# Remodelling a nanobody against a glutaredoxin domain-containing protein

The target is a glutaredoxin domain-containing protein from a Bacteroidota bacterium, and the binder is a nanobody. Every structure and every outcome below is computed by a prediction model, and none has been tested in the laboratory. Residues are numbered sequentially along each chain.

Target sequence: MDFTICISPTCPTCISTLQSLEEMNVRLTVRNIDKSEHSLCPSPIIPALYQGHNLIAYGNDIIKYFDS

Starting nanobody, the first parent: QVQLVESGGGPVEAGGSLRLSCAASGRTERLALMAWFRQAPGKEREFLSVLKLSDNKTSIADSVKGRFTMSRDPAKITVYLQMNGLKPEDTAVYYCAATTFTLDGDDYDEGYYHDWGQGTQVTVSS

Backbone model:
């Protein structure tokens, strides 16, 4: 499972989401939208969770996706 | 639950060298990156270097390129920062940091790192 999360380091919600996902032992790649091509993170909302090119969840739904 | 312990700091004269060590212990099997940062009095924390544990590749900040080198012990999760040609402006607390996340591209913001050492003081006298 190769998950990528699109974030900005200046977004406090993004940083808190990364902290929560680490505590849940979620493995992922972090992509900074400020340093990436827009086509790699097309979601208008961050944080945004992708698997490949598929948007899986964004915002608070990211935590819910992993919290079973 | 990774513990990071820095060592090797101390006073040094300008032009001298120091080698900092950071030993990782605990649940280290999930670590992806280890990095060095520093913070001088009254300044924000500054990225210095990062090592990718899967392939031992390193990146070094332009401000210290040519003087600082990061490396790893081949047998254990211990990283080093070799600091040569030290200057008074290198005076700072040096921190080791670690994360389980991989990073896409050359982005080393401190907010991605979840585990931090206590820091080790480096004081460079003129």
């Amino acid at each position: 499972m190769d998950f990528t999360i699109c974030i900005s380091p200046t977004c406090p919600t993004c940083i808190s989401t990364l902290q929560s996902l680490e505590e849940m032992n979620v493995r992922l790649t972090v992509r900074n939208i400020d340093k990436s091509e827009h086509s790699l993170c097309p979601s208008p909302i961050i944080p945004a969770l992708y698997q490949g090119h598929n948007l899986i969840a964004y915002g608070n739904d990211i935590i819910k996706y992993f919290d079973s | 639950q990774v513990q990071l312990v820095e060592s090797g700091g101390g006073p040094v004269e300008a032009g001298g060298s120091l080698r900092l060590s950071c030993a990782a212990s605990g649940r280290t099997e999930r670590l992806a990156l280890m990095a060095w940062f520093r913070q001088a009095p009254g300044k924000e924390r500054e990225f210095l270097s990062v090592l990718k544990l899967s392939d031992n590749k390193t990146s070094i900040a332009d401000s210290v390129k040519g003087r600082f080198t990061m490396s790893r012990d081949p047998a254990k999760i211990t990283v080093y920062l070799q600091m040569n040609g030290l200057k008074p402006e290198d005076t700072a607390v040096y921190y080791c940091a670690a994360t389980t996340f991989t990073l896409d591209g050359d982005d080393y913001d401190e907010g991605y790192y979840h585990d931090w050492g206590q820091g080790t003081q480096v004081t460079v006298s003129s």

## 1. L31I, D104E and D109N

What happens when three binder residues are exchanged for close relatives? Leu31, in CDR1, has no steady contact with the target. In CDR3, Asp104 pairs backbone to backbone with target Val30 and forms a salt bridge with target Arg31, while Asp109 rests against target Pro9.

Result: The mutant ranks better than the parent, so all three substitutions are carried forward. Glu104 keeps the backbone pairing and the salt bridge, Asn109 still sits against Pro9, and Ile31 remains clear of the target. Nearby, binder Thr102 trades a hydrogen bond to target Thr29 for simple packing. These small shifts do not explain the gain, and the trial cannot say which substitution brings it.

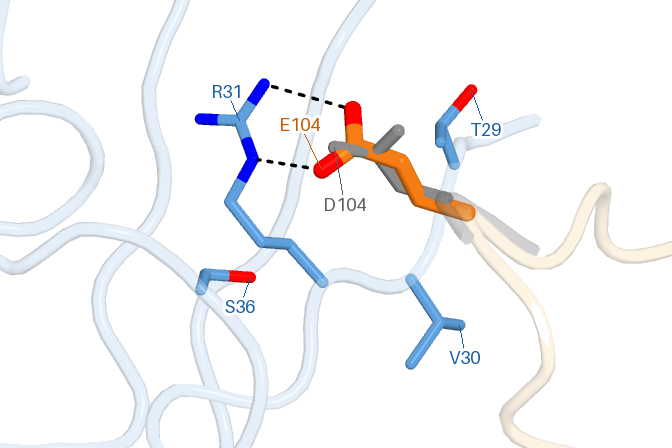
D104E on the binder, with the old side chain gray, the new one orange and target residues Thr29, Val30, Arg31 and Ser36 blue. These views use one predicted model apiece and draw its polar contacts as dashes; only those that persist from model to model count as bonds in the text.

## 2. D106E

Does one extra carbon matter at CDR3 position 106? In the parent, Asp106 only grazes target Lys35. The D106E substitution keeps the negative charge and lengthens the side chain.

Result: The two designs score about the same, and the parent stays. Glu106 gains a hydrogen bond to Lys35, but through its backbone. The longer side chain adds no contact of its own, which probably fits the flat outcome.

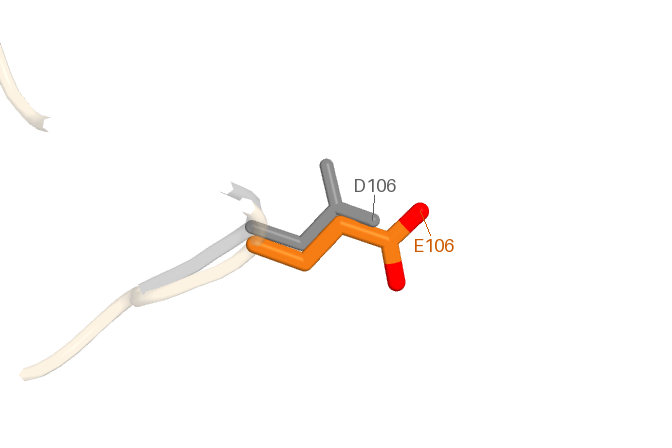
D106E on the binder, with no target residue close enough to be drawn.

## 3. R27L, F101L and H114N

Can leucine stand in for phenylalanine at position 101 while two other residues change? The parent's Phe101, in CDR3, lies against target Leu18, Leu21, Glu22, Leu28 and Val30. His114, also in CDR3, rests on target Glu22, and Arg27, in CDR1, only skims target Asn25.

Result: This mutant ranks worse, and the parent is kept. Leu101 still meets Leu18, Leu28 and Val30 but loses Leu21 and Glu22. Asn114 adds a hydrogen bond to Glu22, Leu27 has no steady contact, and binder Asp107 no longer packs against Lys35. A likely factor is that leucine fills less of the space than phenylalanine's ring, though three substitutions share the result.

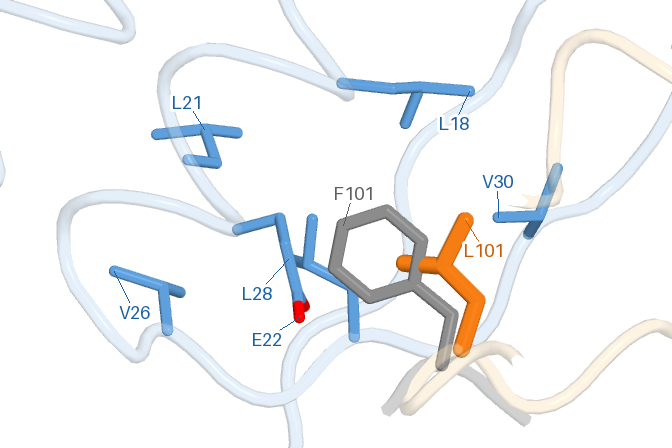
F101L on the binder, with target residues Leu18, Leu21, Glu22, Val26, Leu28 and Val30.

## 4. T100S, F101Y and L103Y

If position 101 keeps its ring but gains a hydroxyl, is the residue still at home? Here F101Y comes with two CDR3 neighbours: Thr100, which leans on target Glu22, becomes serine, and Leu103, which covers target Val30, becomes tyrosine. Phe101 starts with the same five target contacts as before.

Result: The combination is predicted to impair binding by a large margin, and the parent stays. The Tyr101 side chain makes hydrogen bonds to the backbone of Leu18 and Glu22, yet contact with Leu21 is gone. Tyr103 still covers Val30, while Ser100 only brushes Glu22. Perhaps the added polar group suits these mostly greasy surroundings poorly, but the trial does not separate the three substitutions.

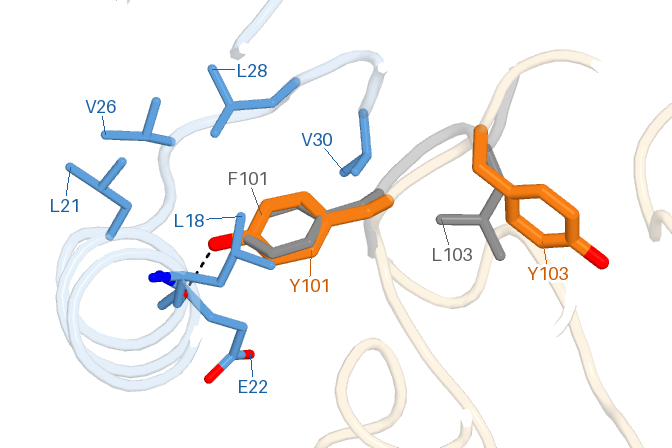
F101Y and L103Y on the binder, with target residues Leu18, Leu21, Glu22, Val26, Leu28 and Val30.

## 5. F101I

What does position 101 show when it changes alone? The substitution swaps Phe101, which touches Leu18, Leu21, Glu22, Leu28 and Val30 of the target, for isoleucine, which is nonpolar but has no ring.

Result: By the score, the mutant is far inferior, and the parent is retained. Of the five contacts, Ile101 keeps only Val30. With no other substitution present, the drop belongs to this position. The likely reason is size: isoleucine is too small to reach what the phenylalanine ring covers.

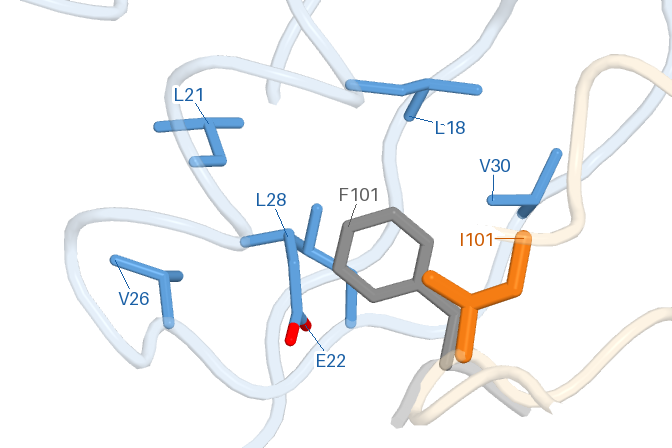
F101I on the binder, with target residues Leu18, Leu21, Glu22, Val26, Leu28 and Val30.

## 6. R30D, D107Q and N109V

How does the site respond when charges are rearranged? In CDR1, Arg30 makes hydrogen bonds to target Asn25, including its backbone, but sits close to the like-charged target Arg27. In CDR3, Asp107 hydrogen-bonds to target Asn32 and forms a salt bridge with target Lys35, and Asn109 rests on target Pro9.

Result: The mutant ranks far worse, so the parent stands. Asp30 does gain a salt bridge with Arg27, and Val109 still lies on Pro9, but Gln107 has no steady contact at all. Losing the negative charge beside Lys35 may well outweigh the new pairing at Arg27, although the substitutions are not tested apart.

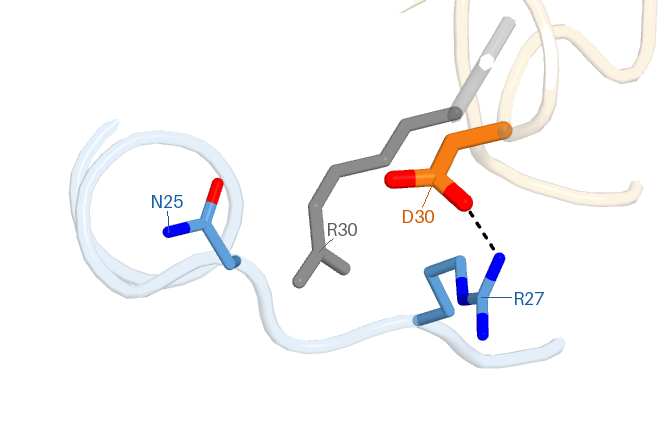
R30D on the binder, with target residues Asn25 and Arg27.

## 7. T102L, Y112S and D115R

Can three CDR3 positions change character together? Thr102 pairs backbone to backbone with target Leu28 and Val30 and packs against Thr29. Tyr112 covers target Ile7, Leu18 and Val30. Asp115 sits near target Glu22, which is also negative, and D115R reverses that charge.

Result: Binding is predicted to be much weaker, and the parent remains. The model does not settle on a placement for this mutant, so its contacts cannot be read. One plausible contributor is Ser112, far too small to replace a tyrosine ring, but the blame cannot be divided.

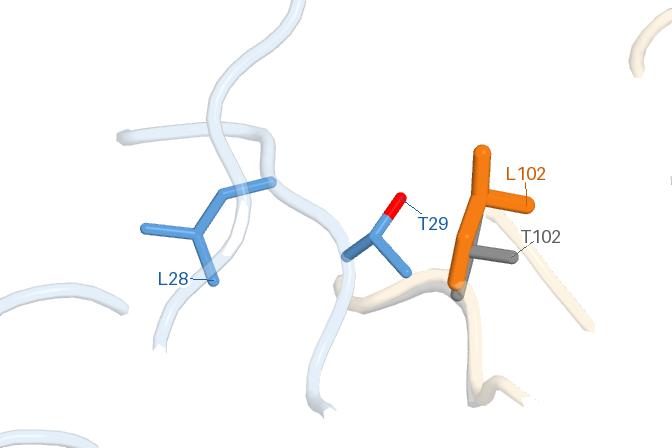
T102L on the binder, with target residues Leu28 and Thr29.

## 8. L103S

Does position 103 need a greasy side chain? Leu103, in CDR3, packs against a single target residue, Val30. The L103S substitution makes it small and polar.

Result: The mutant falls far behind the parent, which stays in place. Ser103 makes only slight contact with Val30. Thr102 regains its hydrogen bond to Thr29 but loses its packing there. As the only substitution, L103S accounts for the drop, probably because a polar group replaces a nonpolar one beside valine.

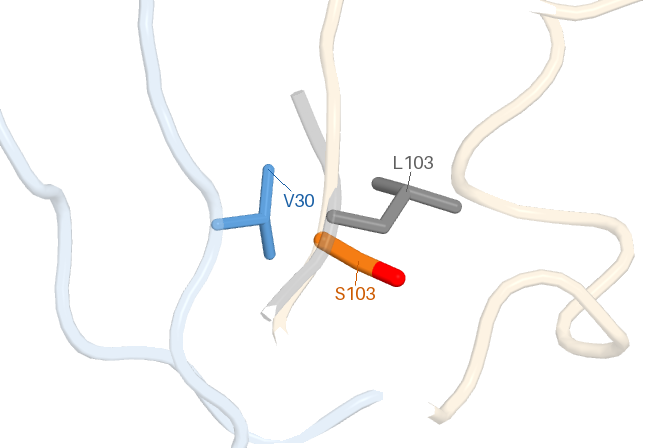
L103S on the binder, with target residue Val30.

## 9. Y112F

How much can one hydroxyl be worth? Tyr112, in CDR3, lies over target Ile7, Leu18 and Val30. Y112F keeps the ring and removes only the hydroxyl.

Result: The mutant is much inferior by the score, and the parent holds. Phe112 touches the same three residues and also Pro9 and Asn32, while binder Asp107 loses its packing on Lys35. The contact list does not explain so large a drop. The single change does suggest that the hydroxyl matters, even though the parent's model shows no hydrogen bond from it.

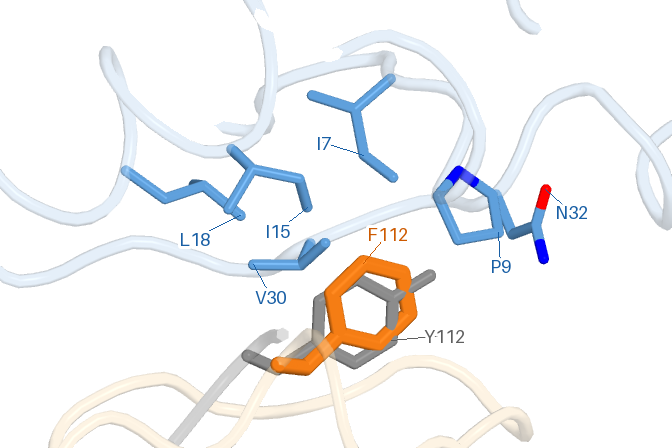
Y112F on the binder, with target residues Ile7, Pro9, Ile15, Leu18, Val30 and Asn32.

## 10. T100I

What if position 100 becomes larger and fully nonpolar? Thr100, in CDR3, rests against target Glu22, and T100I is the only substitution.

Result: The mutant is predicted to improve binding, and Ile100 becomes part of the parent. It keeps Glu22 and adds target Asn25, while the backbone of Asp106 now hydrogen-bonds to Lys35. The bulkier side chain probably covers more of the target's surface.

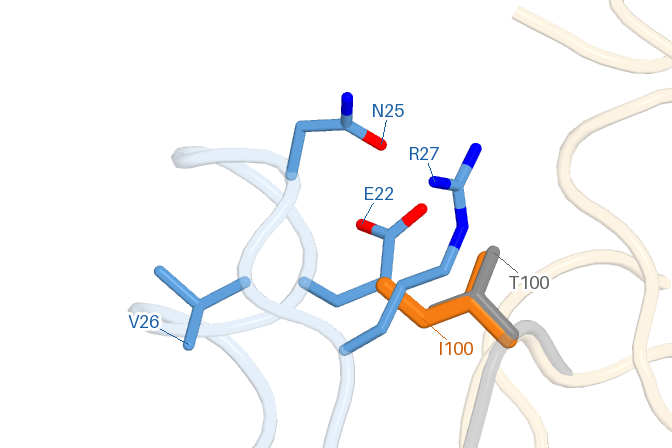
T100I on the binder, with target residues Glu22, Asn25, Val26 and Arg27.

## 11. I100T, T102S and D106F

Can a large ring at position 106 make up for trimming elsewhere? I100T restores the earlier threonine, giving up a side chain that lies on target Glu22 and Asn25. Thr102 keeps its backbone pairing with Leu28 and Val30 and its packing on Thr29, and Asp106 has its backbone hydrogen bond to Lys35.

Result: The mutant ranks far below the parent, which is kept. Phe106 spreads over target Ile7, Ser8, Pro9, Val30, Arg31 and Asn32, and Ser102 holds all its contacts. Thr100, however, only grazes Glu22, and binder His114 loses Gln19. The smaller residue at 100 may contribute, but the contacts do not account for the size of the fall. More contacts need not mean a better prediction.

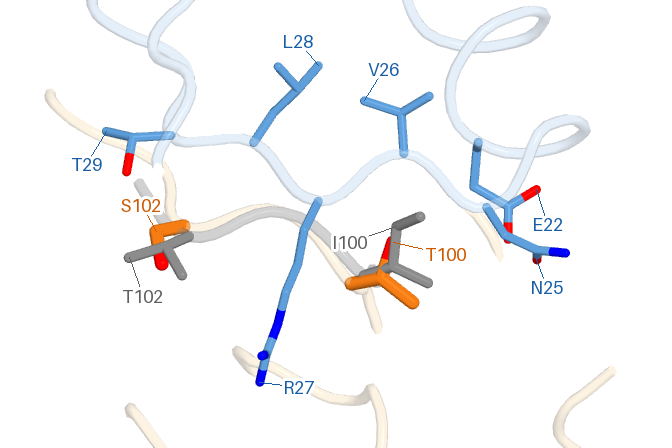
T102S and I100T on the binder, with target residues Glu22, Asn25, Val26, Arg27, Leu28 and Thr29.

## 12. R30T, L103V and H114F

Is the charge at position 30 needed? Arg30 now forms a salt bridge with target Glu22 and hydrogen bonds to Asn25 and to the backbone of Glu22. Leu103 packs against Val30, and His114 touches target Leu18, Gln19 and Glu22. All three change at once.

Result: The mutant is superior by the score, and its three substitutions join the parent. Thr30 merely skims Asn25 and Arg27, and Val103 sits lightly by Val30. Phe114 keeps all three of His114's contacts, Thr102 hydrogen-bonds to Thr29, and Tyr112 gains a hydrogen bond to Asn32. A nonpolar ring beside Leu18 may help, but the gain belongs to the set. Within it, Arg30's polar contacts appear dispensable.

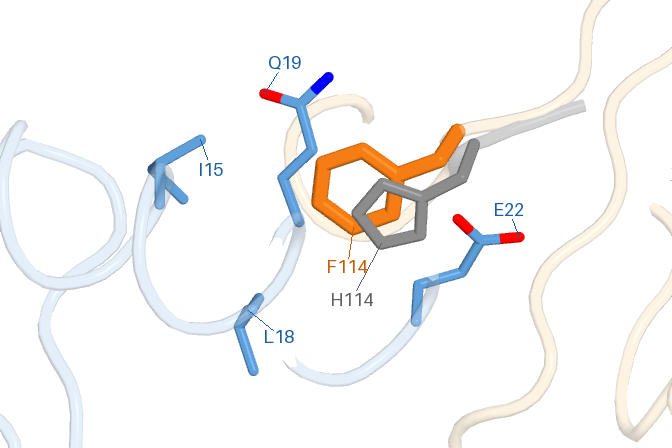
H114F on the binder, with target residues Ile15, Leu18, Gln19 and Glu22.

## 13. F101G, Y112F and F114L

What becomes of the site when three aromatic residues change together? Phe101 still covers its five target residues. Tyr112 touches Ile7, Pro9, Leu18 and Val30 and hydrogen-bonds to Asn32, and Phe114 lies on Leu18, Gln19 and Glu22.

Result: Predicted binding is badly impaired, and the parent stays. No reliable placement emerges, so there are no new contacts to compare. Glycine has no side chain to fill the space of Phe101, which is a likely part of the loss.

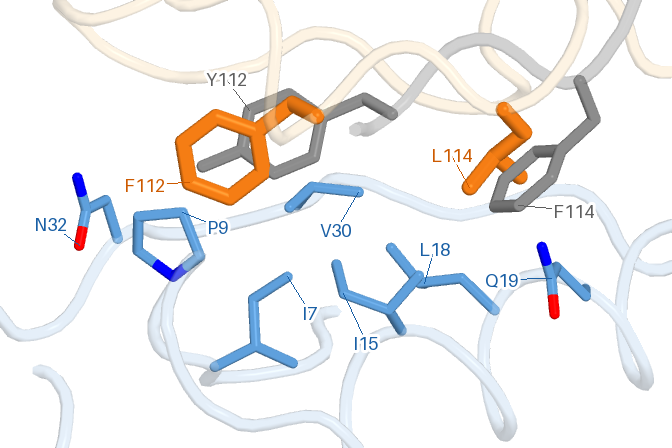
Y112F and F114L on the binder, with target residues Ile7, Pro9, Ile15, Leu18, Gln19, Val30 and Asn32.

## 14. T30P, E104Q and D115S

Can the binder give up two negative charges? Glu104 pairs through its backbone with Val30, packs on Thr29 and Arg31, and forms a salt bridge with Arg31. Asp115 sits near the like-charged Glu22, and Thr30 only skims Asn25 and Arg27.

Result: The mutant ranks worse, and the parent is retained. Pro30 packs against Asn25 and Arg27, with a backbone hydrogen bond to Arg27. Gln104 keeps the backbone pairing but has only a hydrogen bond to Arg31, and Asp107 loses its hydrogen bond to Asn32. Neutral glutamine cannot form the salt bridge, a plausible cost, though the substitutions are not separated.

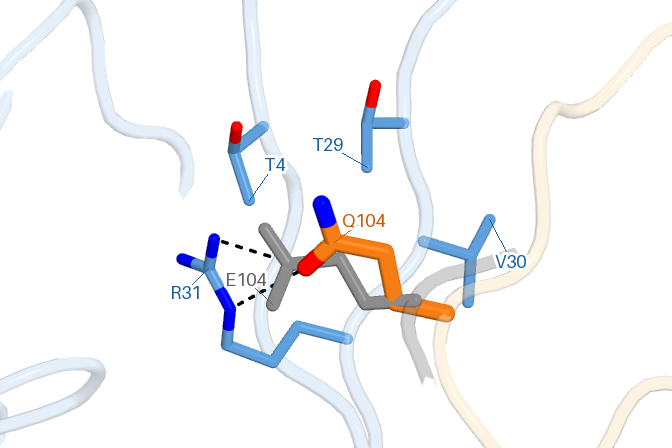
E104Q on the binder, with target residues Thr4, Thr29, Val30 and Arg31.

## 15. D106Y, D107S and D115Y

What if three CDR3 aspartates disappear together? Asp106 hydrogen-bonds to Lys35 through its backbone. Asp107 hydrogen-bonds to Asn32 and packs on Asn32 and Lys35, and Asp115 lies near Glu22.

Result: The mutant is far inferior by the score, so the parent remains. Its placement is too uncertain for contacts to be read. Removing negative charge near Lys35 is a reasonable suspect, but not an isolated one.

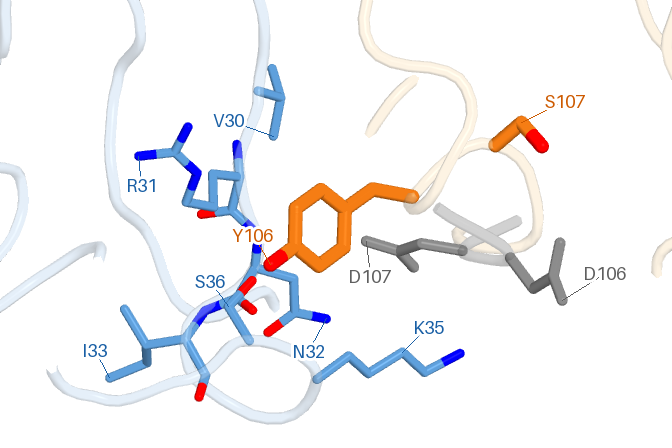
D106Y and D107S on the binder, laid onto the earlier design's pose, with target residues Val30, Arg31, Asn32, Ile33, Lys35 and Ser36.

## 16. E29Y, I100F and Y112N

Does a ring at position 100 work when position 112 loses its own? Ile100 lies on Glu22, Asn25 and Arg27. Tyr112 covers Ile7, Pro9, Leu18 and Val30 and hydrogen-bonds to Asn32, while Glu29, in CDR1, skims Arg27.

Result: The mutant ranks far worse, and the parent stands. Again the model finds no dependable placement. Asparagine cannot replace tyrosine's ring, which may explain part of the loss; I100F and E29Y cannot be judged separately.

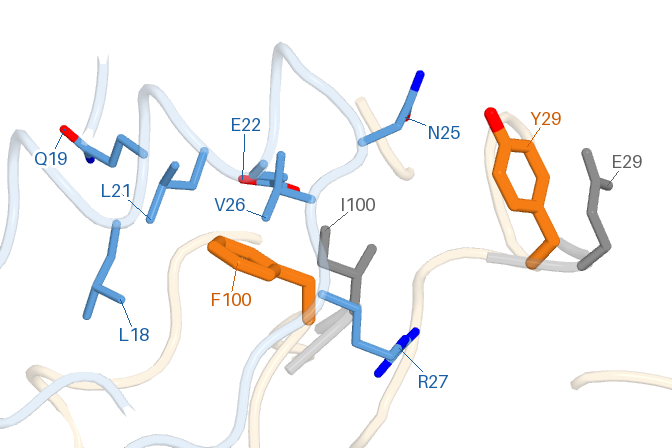
I100F and E29Y on the binder, with target residues Leu18, Gln19, Leu21, Glu22, Asn25, Val26 and Arg27.

## The best design

The overall best is the mutant from trial 12, which carries L31I, D104E, D109N, T100I, R30T, L103V and H114F. It is predicted to bind far better than the starting nanobody.

Final nanobody: QVQLVESGGGPVEAGGSLRLSCAASGRTETIALMAWFRQAPGKEREFLSVLKLSDNKTSIADSVKGRFTMSRDPAKITVYLQMNGLKPEDTAVYYCAATIFTVEGDDYNEGYYFDWGQGTQVTVSS

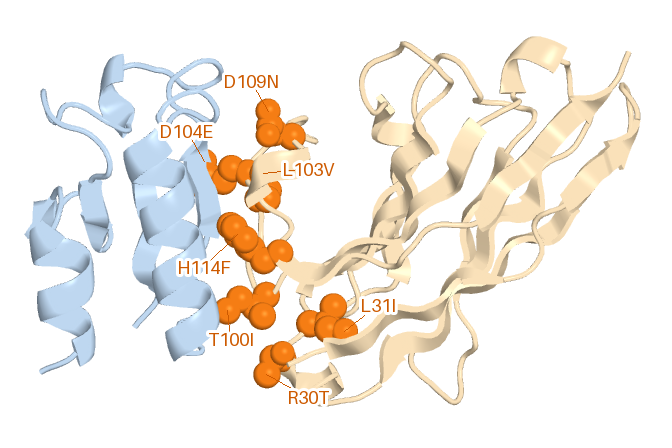
The whole final complex, with the target pale blue, the binder pale orange and the side chains that differ from the start shown as orange spheres.

## What this target wants from a binder

The predictions favor a CDR3 that lays nonpolar and aromatic side chains over target Leu18, Leu28 and Val30. Position 101 wants phenylalanine: isoleucine alone is much worse, and leucine, tyrosine and glycine appear only in losing sets. Position 112 wants tyrosine, ring and hydroxyl together, since even phenylalanine alone costs a great deal.

Position 100 favors isoleucine over threonine. Position 103 should stay nonpolar: serine alone does badly, while valine is accepted within a winning set. Phenylalanine at 114 also arrives in that set, so its own share is unknown.

Near target Arg31 and Lys35, negative charge looks suitable. Glutamate at 104 and aspartate at 107 are the safer choices, although their neutral replacements were never tested alone. Position 106 tolerates aspartate or glutamate, and its aromatic replacements occur only in losing sets. In CDR1, position 30 seems not to need arginine.

What to avoid, then, is shrinking the side chain at 101, removing the hydroxyl at 112, placing a small polar residue at 103, or judging a design by its number of contacts alone.